Design review of an antibody Fv against a bacterial PC4 domain protein

The target was a bacterial transcriptional coactivator p15 (PC4) C-terminal domain-containing protein, possibly a single domain of it: MAEFTFNIEEHLLTLSENDKGWTKELNRVSFNGAEAKWDIRTWSPDHTKMGKGITLTNEEFKTILDAFRK

The starting Fv was: VH: EVQLVESGGGLVQPGGSLRLSCAASGFTYSYFNMHWVRQAPGKGLEWVASIYSSIDLTSYADSVKGRFTISADTSKNTAYLQMNSLRAEDTAVYYCARHEYKRIPSYSIAVRFGYWGQGTLVTVSS VL: DIQMTQSPSSLSASVGDRVTITCRASQSIFSDLAWYQQKPGKAPKLLIYSASRLQSGVPSRFSGSRSGTDFTLTISSLQPEDFATYYCQQYLFFNTFGQGTKVEIK

Modelled complex:
């Protein structure tokens, strides 16, 4: 019996908060037990519900970091 | 069972160096991140350094920048703090700490500094 | 740089008292705040994360709240084992601890 799962393995940064308490965050998230990826996504206040978001590989995230370190 | 064990503390003269180790065991997740927090005798907690080794991201408190280096050997589940140019004000108990995450079937979240080591004392004195 | 101003620096209270400890952040940190308890000679212990979430195994007499950049730790009925020093920690950008509050039992 397989259910969709997610695991916020690391919280890195809160980007914004709306008046209902939903946050947009940069986290490391594991979906369905897979290796965690960088994830930018909105979350309910108790983090039990995920909103819209996008994942990044380690390589994609490093590319973003490198573009702004210089 | 999750454990963090610091080692490498001791007595050192000003200007000297020490390397602290933090061995982690019992963790099941695939990346290695670690934090050092120190406490001078009779004083409060001070964050020192953090490492996120999957992206080679390190950060340091201003008080130690340029003198301390955090590193990790993920194959040994161990973080290190290389402390150079030590000063009397670096005298403290040094803790390593790591995020805990709560795991239940289908849901979990990471929380700040849920695991701490026992601390190792560094004394910088002539 | 995010500063955390914690107050009071110390307090004395009796068993059964309601105790409150506050931290103020120098800028918005959303709810990226934790509270720790530390007893002499021991490592800190996490009590509260995300400003108001209770850590597993922590008694329900502990609670955390947020109003803007002001954060409060409350012990609803102080017990003898609650004699300790308490710290807040912001973790929005880097990490900053408050200076601590020593709670002494009268």
């Amino acid at each position: 019996m397989a259910e969709f799962t997610f695991n916020i393995e690391e919280h890195l940064l809160t980007l914004s908060e709306n008046d209902k308490g939903w946050t947009k965050e940069l986290n490391r998230v594991s979906f369905n037990g897979a290796e965690a990826k960088w994830d930018i996504r909105t979350w309910s206040p108790d983090h039990t519900k995920m909103g819209k978001g996008i994942t990044l590989t380690n390589e994609e995230f490093k590319t973003i970091l490198d573009a702004f370190r210089k | 069972e999750v454990q963090l064990v610091e080692s490498g503390g001791g007595l050192v003269q000003p200007g000297g160096s020490l390397r602290l180790s933090c061995a982690a065991s019992g963790f099941t997740y695939s990346y290695f991140n670690m934090h050092w927090v120190r406490q001078a005798p009779g004083k409060g907690l001070e964050w020192v350094a953090s490492i996120y080794s999957s992206i080679d991201l390190t950060s340091y408190a201003d008080s130690v920048k340029g003198r301390f280096t955090i590193s990790a050997d993920t194959s040994k589940n161990t973080a290190y703090l290389q402390m150079n140019s030590l000063r009397a004000e670096d005298t403290a108990v040094y803790y390593c700490a790591r995020h805990e995450y709560k795991r239940i079937p289908s849901y979990s979240i990471a929380v700040r500094f849920g695991y701490w080591g026992q601390g190792t004392l560094v004394t910088v004195s002539s | 740089d995010i500063q955390m101003t914690q107050s009071p620096s110390s307090l004395s209270a009796s068993v059964g008292d309601r105790v409150t400890i506050t931290c103020r952040a120098s800028q918005s940190i959303f709810s990226d705040l934790a509270w720790y308890q530390q007893k002499p000679g021991k490592a800190p212990k996490l009590l509260i994360y995300s400003a108001s979430r209770l850590q597993s195994g922590v008694p329900s007499r502990f609670s955390g709240s947020r109003s803007g950049t002001d954060f409060t730790l409350t012990i609803s009925s102080l017990q003898p084992e609650d004699f300790a020093t308490y710290y807040c920690q912001q973790y929005l950008f880097f990490n900053t601890f408050g200076q601590g509050t020593k709670v002494e039992i009268k």

The site centred on target residues F4 to E17, largely strand, with R28, W38, the P45 to T48 loop, helical F61 and L65, and R69. Binder residues are marked HC (heavy chain) or LC (light chain) and numbered sequentially along each chain, and unmarked residues belong to the target. Initially, CDR-H3 paired with the backbone of I8, CDR-H2 reached W38 and F61, and CDR-L1 covered T14 to E17. Every structure and binding verdict here was computed, not measured.

Mutant 1. The starting Fv, as the current lead, received HC S54K and LC Y91F. The serine, in CDR-H2, had grazed R28 and N58, while the tyrosine, in CDR-L3, had no lasting contact. Compared with the lead, the pair produced equivalent predicted binding and was not kept. The lysine formed a salt bridge with E35 and the phenylalanine brushed L12, but HC and LC gains came with the loss of LC L92 packing on T14, which may have offset them.

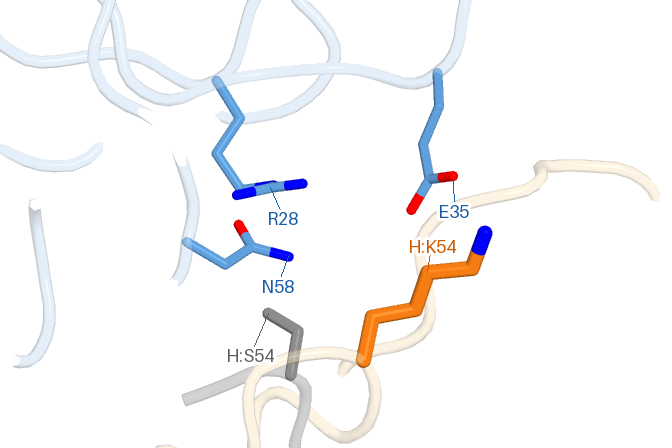
HC S54K beside target R28, E35 and N58, with the old side chain gray, the new one orange and target residues blue. Only one of the repeated predictions is pictured each time, with dashes for its possible hydrogen bonds; some don't hold up in repeat predictions, and the text doesn't count them.

Mutant 2. HC Y29F, HC I55L and HC Y107L were combined with LC Y91D. HC Y29 had skimmed E9, HC I55 had rested on W38 and F61, and HC Y107 had lain against F6, H47 and T48 while hydrogen bonding to the D46 backbone. LC Y91 had no steady partner. The set seemed to diminish predicted affinity and was dropped. No reliable pose emerged, so the contacts could not identify a cause.

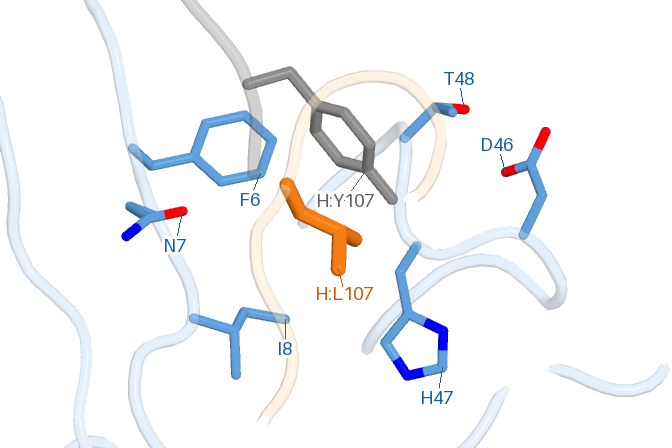
HC Y107L with target F6, N7, I8, D46, H47 and T48.

Mutant 3. HC R103Y and HC I109R changed CDR-H3 residues that had only lightly touched N7 and I8, respectively. As far as predicted binding went, the pair was beneficial, and it became the current lead. The tyrosine packed against N7. The arginine lay along I8 and H47, pairing backbones with the former and hydrogen bonding to the latter, and CDR-H2 gained contacts with K62, L65 and R69. Fuller engagement of the strand and neighbouring loop probably helped, though neither substitution was tested alone.

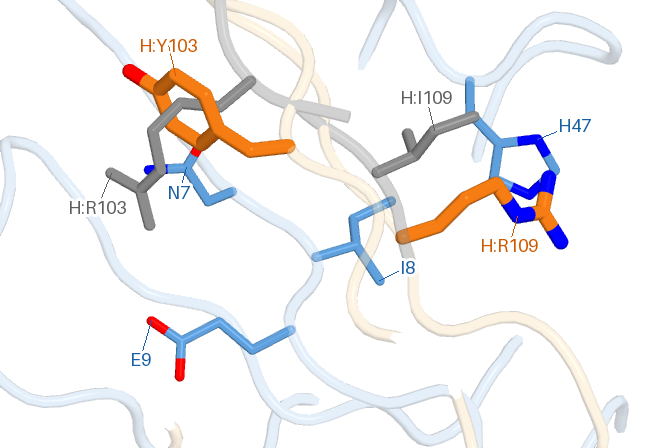
HC I109R and HC R103Y near target N7, I8, E9 and H47.

Mutant 4. HC Y107L was paired with LC F30L. The tyrosine had leaned on H47, and the CDR-L1 phenylalanine had spanned T14, L15, S16 and E17. The pair seemed to hurt predicted binding badly and was discarded. The complex could not be modelled with confidence. Leucine may have been a poor replacement for a broad ring lying across a strand, but the two effects could not be separated.

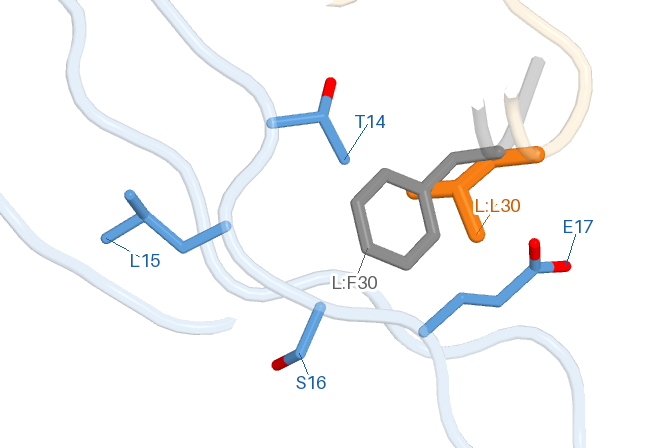
LC F30L against target T14, L15, S16 and E17.

Mutant 5. The substitutions were HC Y29F, HC Y52F, HC S54G and HC D56Y. HC Y29 had no stable contact, HC Y52 had packed against L12, and HC S54 had grazed N58. HC D56 had a salt bridge with K62 and a backbone hydrogen bond to R69. For this mutant, the interface was predicted to bind far worse, and the lead stayed. Without a trustworthy pose, disruption of CDR-H2, which carried most of the changes, remained only a guess.

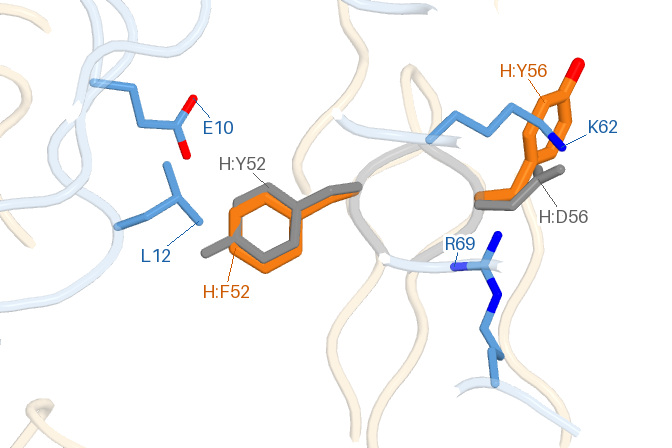
HC D56Y and HC Y52F with target E10, L12, K62 and R69.

Mutant 6. HC D56Y and LC F30Y replaced the aspartate that engaged K62 and R69 and the ring that covered T14 to E17. Against the current lead, they produced looser predicted binding and were not kept. HC Y56 retained the backbone bond to R69 but lost K62, LC Y30 lost L15, and HC S108 lost its hydrogen bond to N7. Either the missing charge pair or the more polar ring could have been responsible.

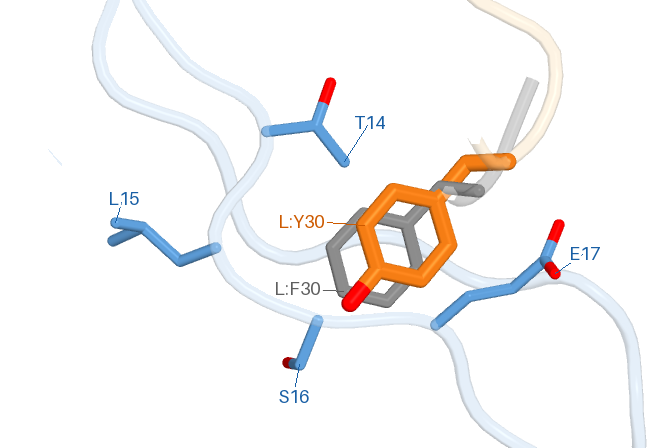
LC F30Y alongside target T14, L15, S16 and E17.

Mutant 7. HC S54T came with HC A110P. The serine had brushed N58, while the CDR-H3 alanine had paired backbones with I8 and touched E10. The substitutions seemed to enhance predicted affinity and were carried forward. The threonine packed against N58, the proline lay along I8, E9, E10 and H11, and HC N33 gained a hydrogen bond to E10. Proline cannot donate a backbone hydrogen bond, but wider packing and a stiffer loop may have outweighed that cost.

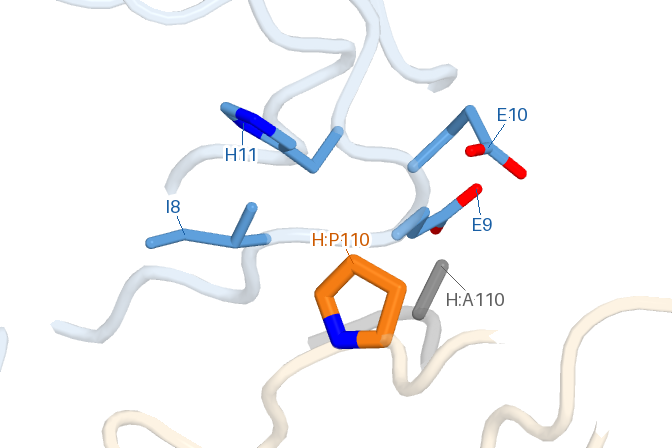
HC A110P beside target I8, E9, E10 and H11.

Mutant 8. HC H99K and HC R112G altered CDR-H3 residues that had held E10, the histidine by a hydrogen bond and packing, the arginine by a salt bridge. For predicted binding, the pair was strongly detrimental, and it was dropped. Neither new residue kept a steady contact, the pose shifted, and HC I55 came away from F61, L65 and R69. Removing both partners of E10 together plausibly unseated the loop.

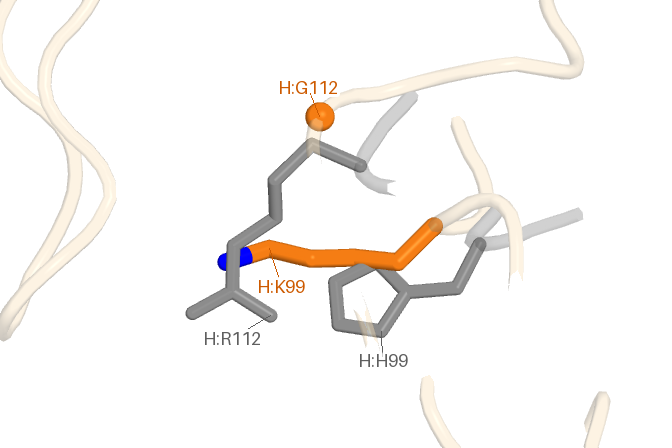
HC R112G and HC H99K, with the previous binder overlaid on the mutant's pose and no target residue near enough to draw.

Mutant 9. HC Y101F and HC P105L changed CDR-H3 residues that had packed against E9 and T5, respectively. They seemed to hurt predicted binding, so the lead was unchanged. The phenylalanine still met E9 and HC Y107 gained F6, but the leucine found no lasting partner. Losing the proline's contact or its restraint on the loop was a plausible cause, although the missing hydroxyl could not be excluded.

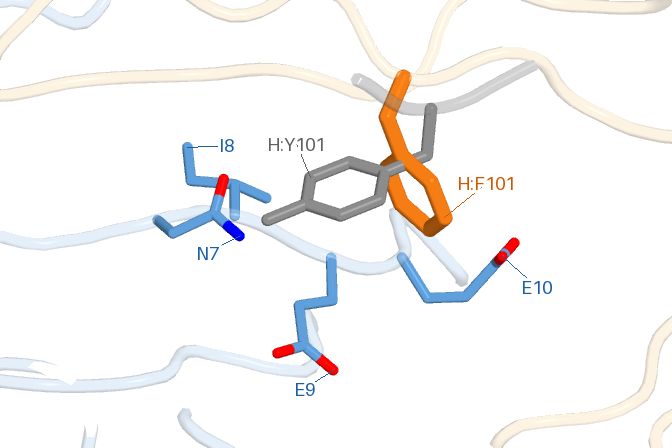
HC Y101F near target N7, I8, E9 and E10.

Mutant 10. HC Y101H and HC P105Y replaced the same partners of E9 and T5. This mutant's interface was predicted to bind worse, and it was set aside. The histidine kept the E9 packing and added a hydrogen bond to its backbone, but the tyrosine made no steady contact. HC D56 also lost its K62 salt bridge, and HC L57 left L12. Removal of the proline was again a reasonable suspect, though both mutants had also removed HC Y101.

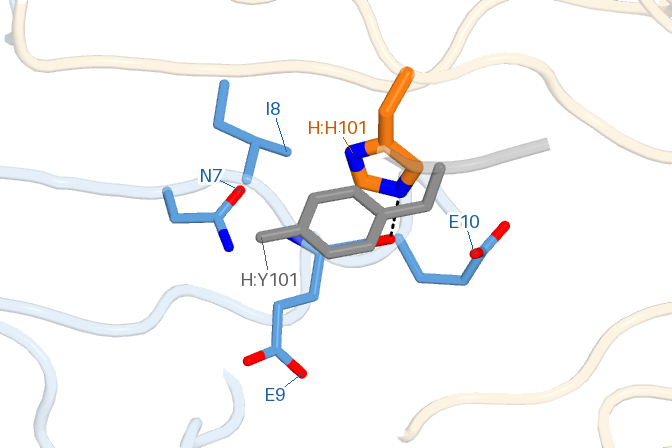
HC Y101H with target N7, I8, E9 and E10.

Mutant 11. HC I104Y and HC P110S replaced an isoleucine that skimmed N7 and the proline lying along I8 to H11. Relative to the current lead, they produced much looser predicted binding and were rejected. The tyrosine had no stable contact, and the serine exchanged the proline's packing for a hydrogen bond to the H11 backbone. CDR-H2 also lost bonds to K62 and R69. The result suggested that the proline's shape mattered, without isolating it.

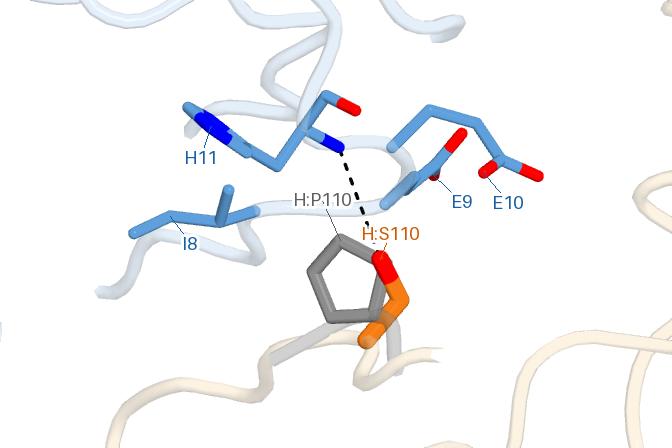
HC P110S against target I8, E9, E10 and H11.

Mutant 12. HC Y101N, HC S106G and HC Y107G were joined by LC L92R. HC Y101 had packed against E9, HC S106 had bonded through its backbone to F6 and N7, HC Y107 had grazed F6, and LC L92 had rested on T14. The set seemed to enhance predicted affinity and became the current lead. HC G106 kept the backbone pairing with F6, while the other new residues made only glancing contacts. Elsewhere, HC I104 settled onto F6 and H47, and HC H99 bonded to the E9 backbone. The glycines may have let CDR-H3 refit against the strand.

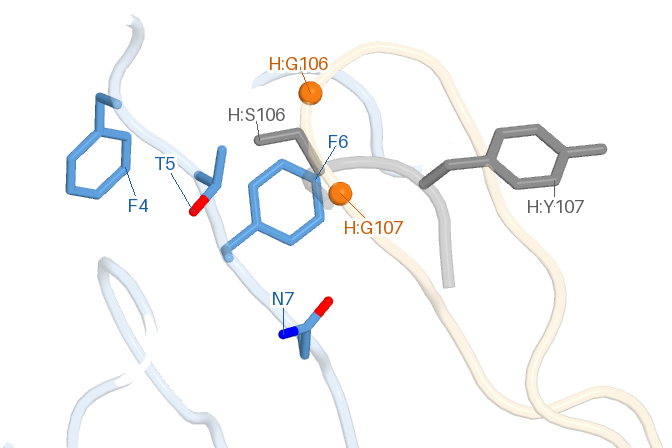
HC S106G and HC Y107G beside target F4, T5, F6 and N7.

Mutant 13. The substitutions were HC T54S, HC H99G, HC G106S and HC R109L. In that order, the old residues had contacted R28, E9 and E10, the F6 backbone, and I8 and H47. As far as predicted binding went, the set was neutral, and it was not adopted. HC L109 preserved the arginine's packing, suggesting that its charge was dispensable. HC S106 packed against F6, HC S54 made only light contacts, and HC G99 had no steady one. New packing by HC Y29, HC Y31 and HC D56 may have balanced the losses in CDR-H3.

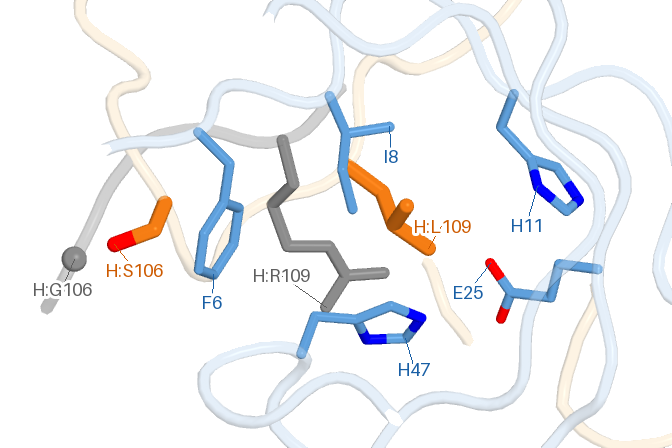
HC R109L and HC G106S with target F6, I8, H11, E25 and H47.

Mutant 14. HC Y103R and LC F30G replaced a tyrosine that by then had no steady contact and the ring spanning T14 to E17. The pair seemed to hurt predicted binding severely and was discarded. The arginine only brushed N7, the glycine scarcely reached E17, and LC F93 lost L13. Stripping the light chain's broad contact with the strand was the likelier cause.

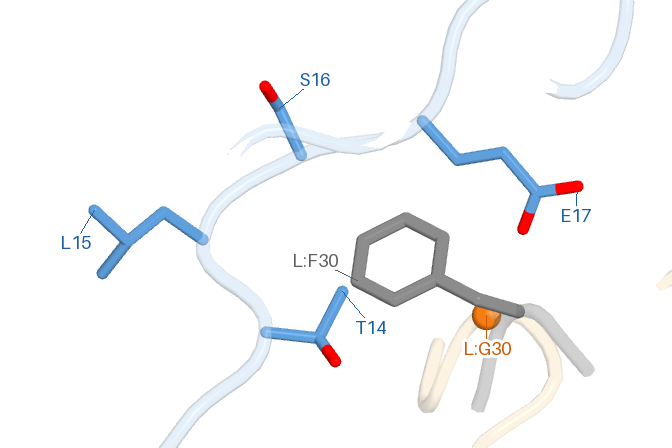
LC F30G near target T14, L15, S16 and E17.

Mutant 15. HC Y103R was combined with LC D32E. The tyrosine had no lasting partner, and the CDR-L1 aspartate had hydrogen bonded to T14. For this mutant, the interface was predicted to bind about the same, and the lead stayed. The arginine made no steady contact, while the longer glutamate bonded to both H11 and T14. Unless the glutamate masked a penalty, HC Y103R was harmless, which pointed to LC F30G as the problem in mutant 14.

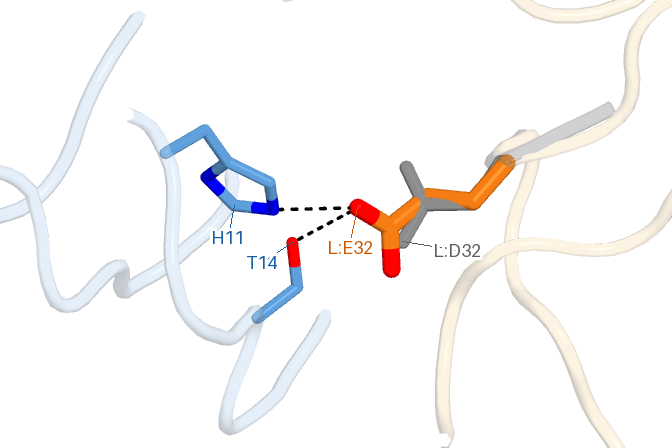
LC D32E beside target H11 and T14.

Mutant 16. HC F32I, at a CDR-H1 residue that had grazed E10, accompanied LC F30G, at the ring covering T14 to E17. Compared with the current lead, they produced far looser predicted binding and were dropped. The isoleucine had no stable contact, the glycine merely skimmed E17, and HC Y31 and HC Y52 lost packing on E9 and E10, respectively. This again suggested a need for LC F30, though the heavy-chain change may have contributed.

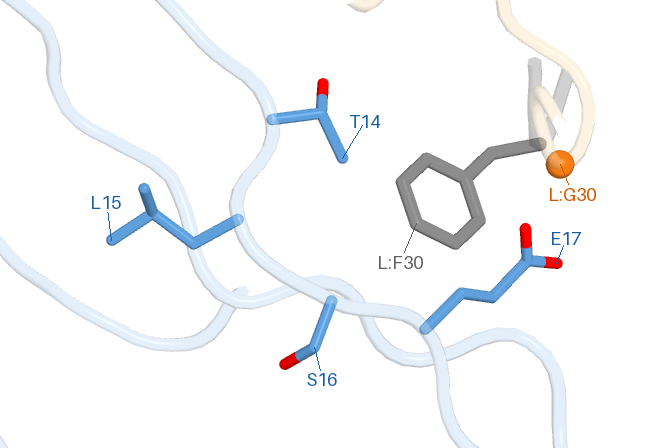
LC F30G with target T14, L15, S16 and E17.

Mutant 17. HC Y31I, HC I55P and HC G106V came with LC R92K. HC Y31 had packed against E9 and E10, and HC I55 against W38, F61 and L65. HC G106 had paired backbones with F6, and LC R92 had brushed L13 to L15. The set seemed to diminish predicted affinity greatly and was not kept. The isoleucine retained E9 and E10 and added R28, the proline traded L65 for K62, the valine exchanged the F6 bond for T48 packing, and the lysine grazed L13. HC H99 and HC R112 also lost bonds to the target backbone. Disturbed strand pairing and a poorer helix fit were both plausible causes.

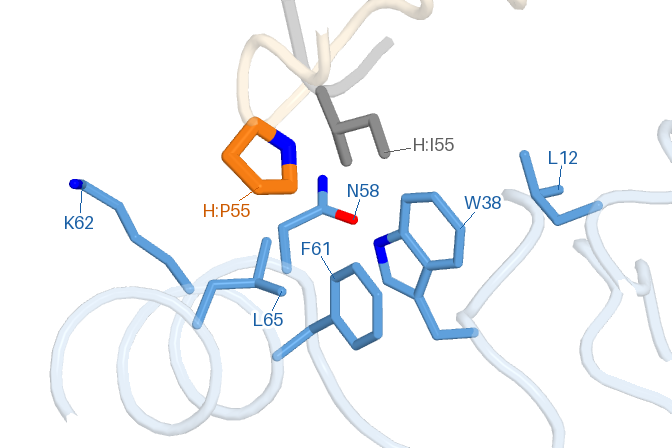
HC I55P among target L12, W38, N58, F61, K62 and L65.

The best design was mutant 12, predicted to bind far better than the start. It carried HC S54T, HC Y101N, HC R103Y, HC S106G, HC Y107G, HC I109R, HC A110P and LC L92R: VH: EVQLVESGGGLVQPGGSLRLSCAASGFTYSYFNMHWVRQAPGKGLEWVASIYSTIDLTSYADSVKGRFTISADTSKNTAYLQMNSLRAEDTAVYYCARHENKYIPGGSRPVRFGYWGQGTLVTVSS VL: DIQMTQSPSSLSASVGDRVTITCRASQSIFSDLAWYQQKPGKAPKLLIYSASRLQSGVPSRFSGSRSGTDFTLTISSLQPEDFATYYCQQYRFFNTFGQGTKVEIK

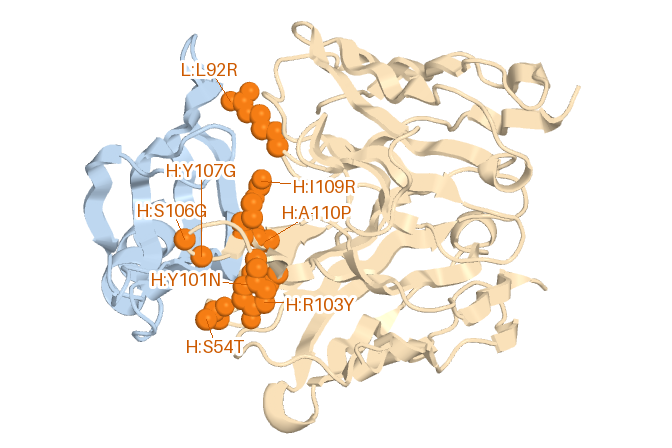
The whole final complex, with the target pale blue, the binder pale orange and side chains that differ from the start as orange spheres.

The predictions favored a binder that followed the target strand from F6 to E17. In CDR-H3, that meant backbone pairing through small residues at HC 106 and HC 108, proline at HC 110, and a side chain able to cover I8 and H47 at HC 109, where arginine and leucine both served. HC I104 and HC P105 met the H47 and T48 loop, and HC R112 held H11. Further along, the models favored phenylalanine at LC 30 and an acidic hydrogen-bond partner for T14 at LC 32, with LC R66 pairing with E17. Aromatic HC Y31 and HC Y52 covered E9, E10 and L12, while hydrophobic HC I55 sat on W38, F61 and L65.

The predictions disfavored mutants that replaced LC F30, HC I55, HC D56, HC P105 or HC P110, or that removed HC H99 and HC R112 together. An added salt bridge or hydrogen bond did not reliably improve predicted binding. Because every mutant combined substitutions, these preferences for individual positions remained inferences.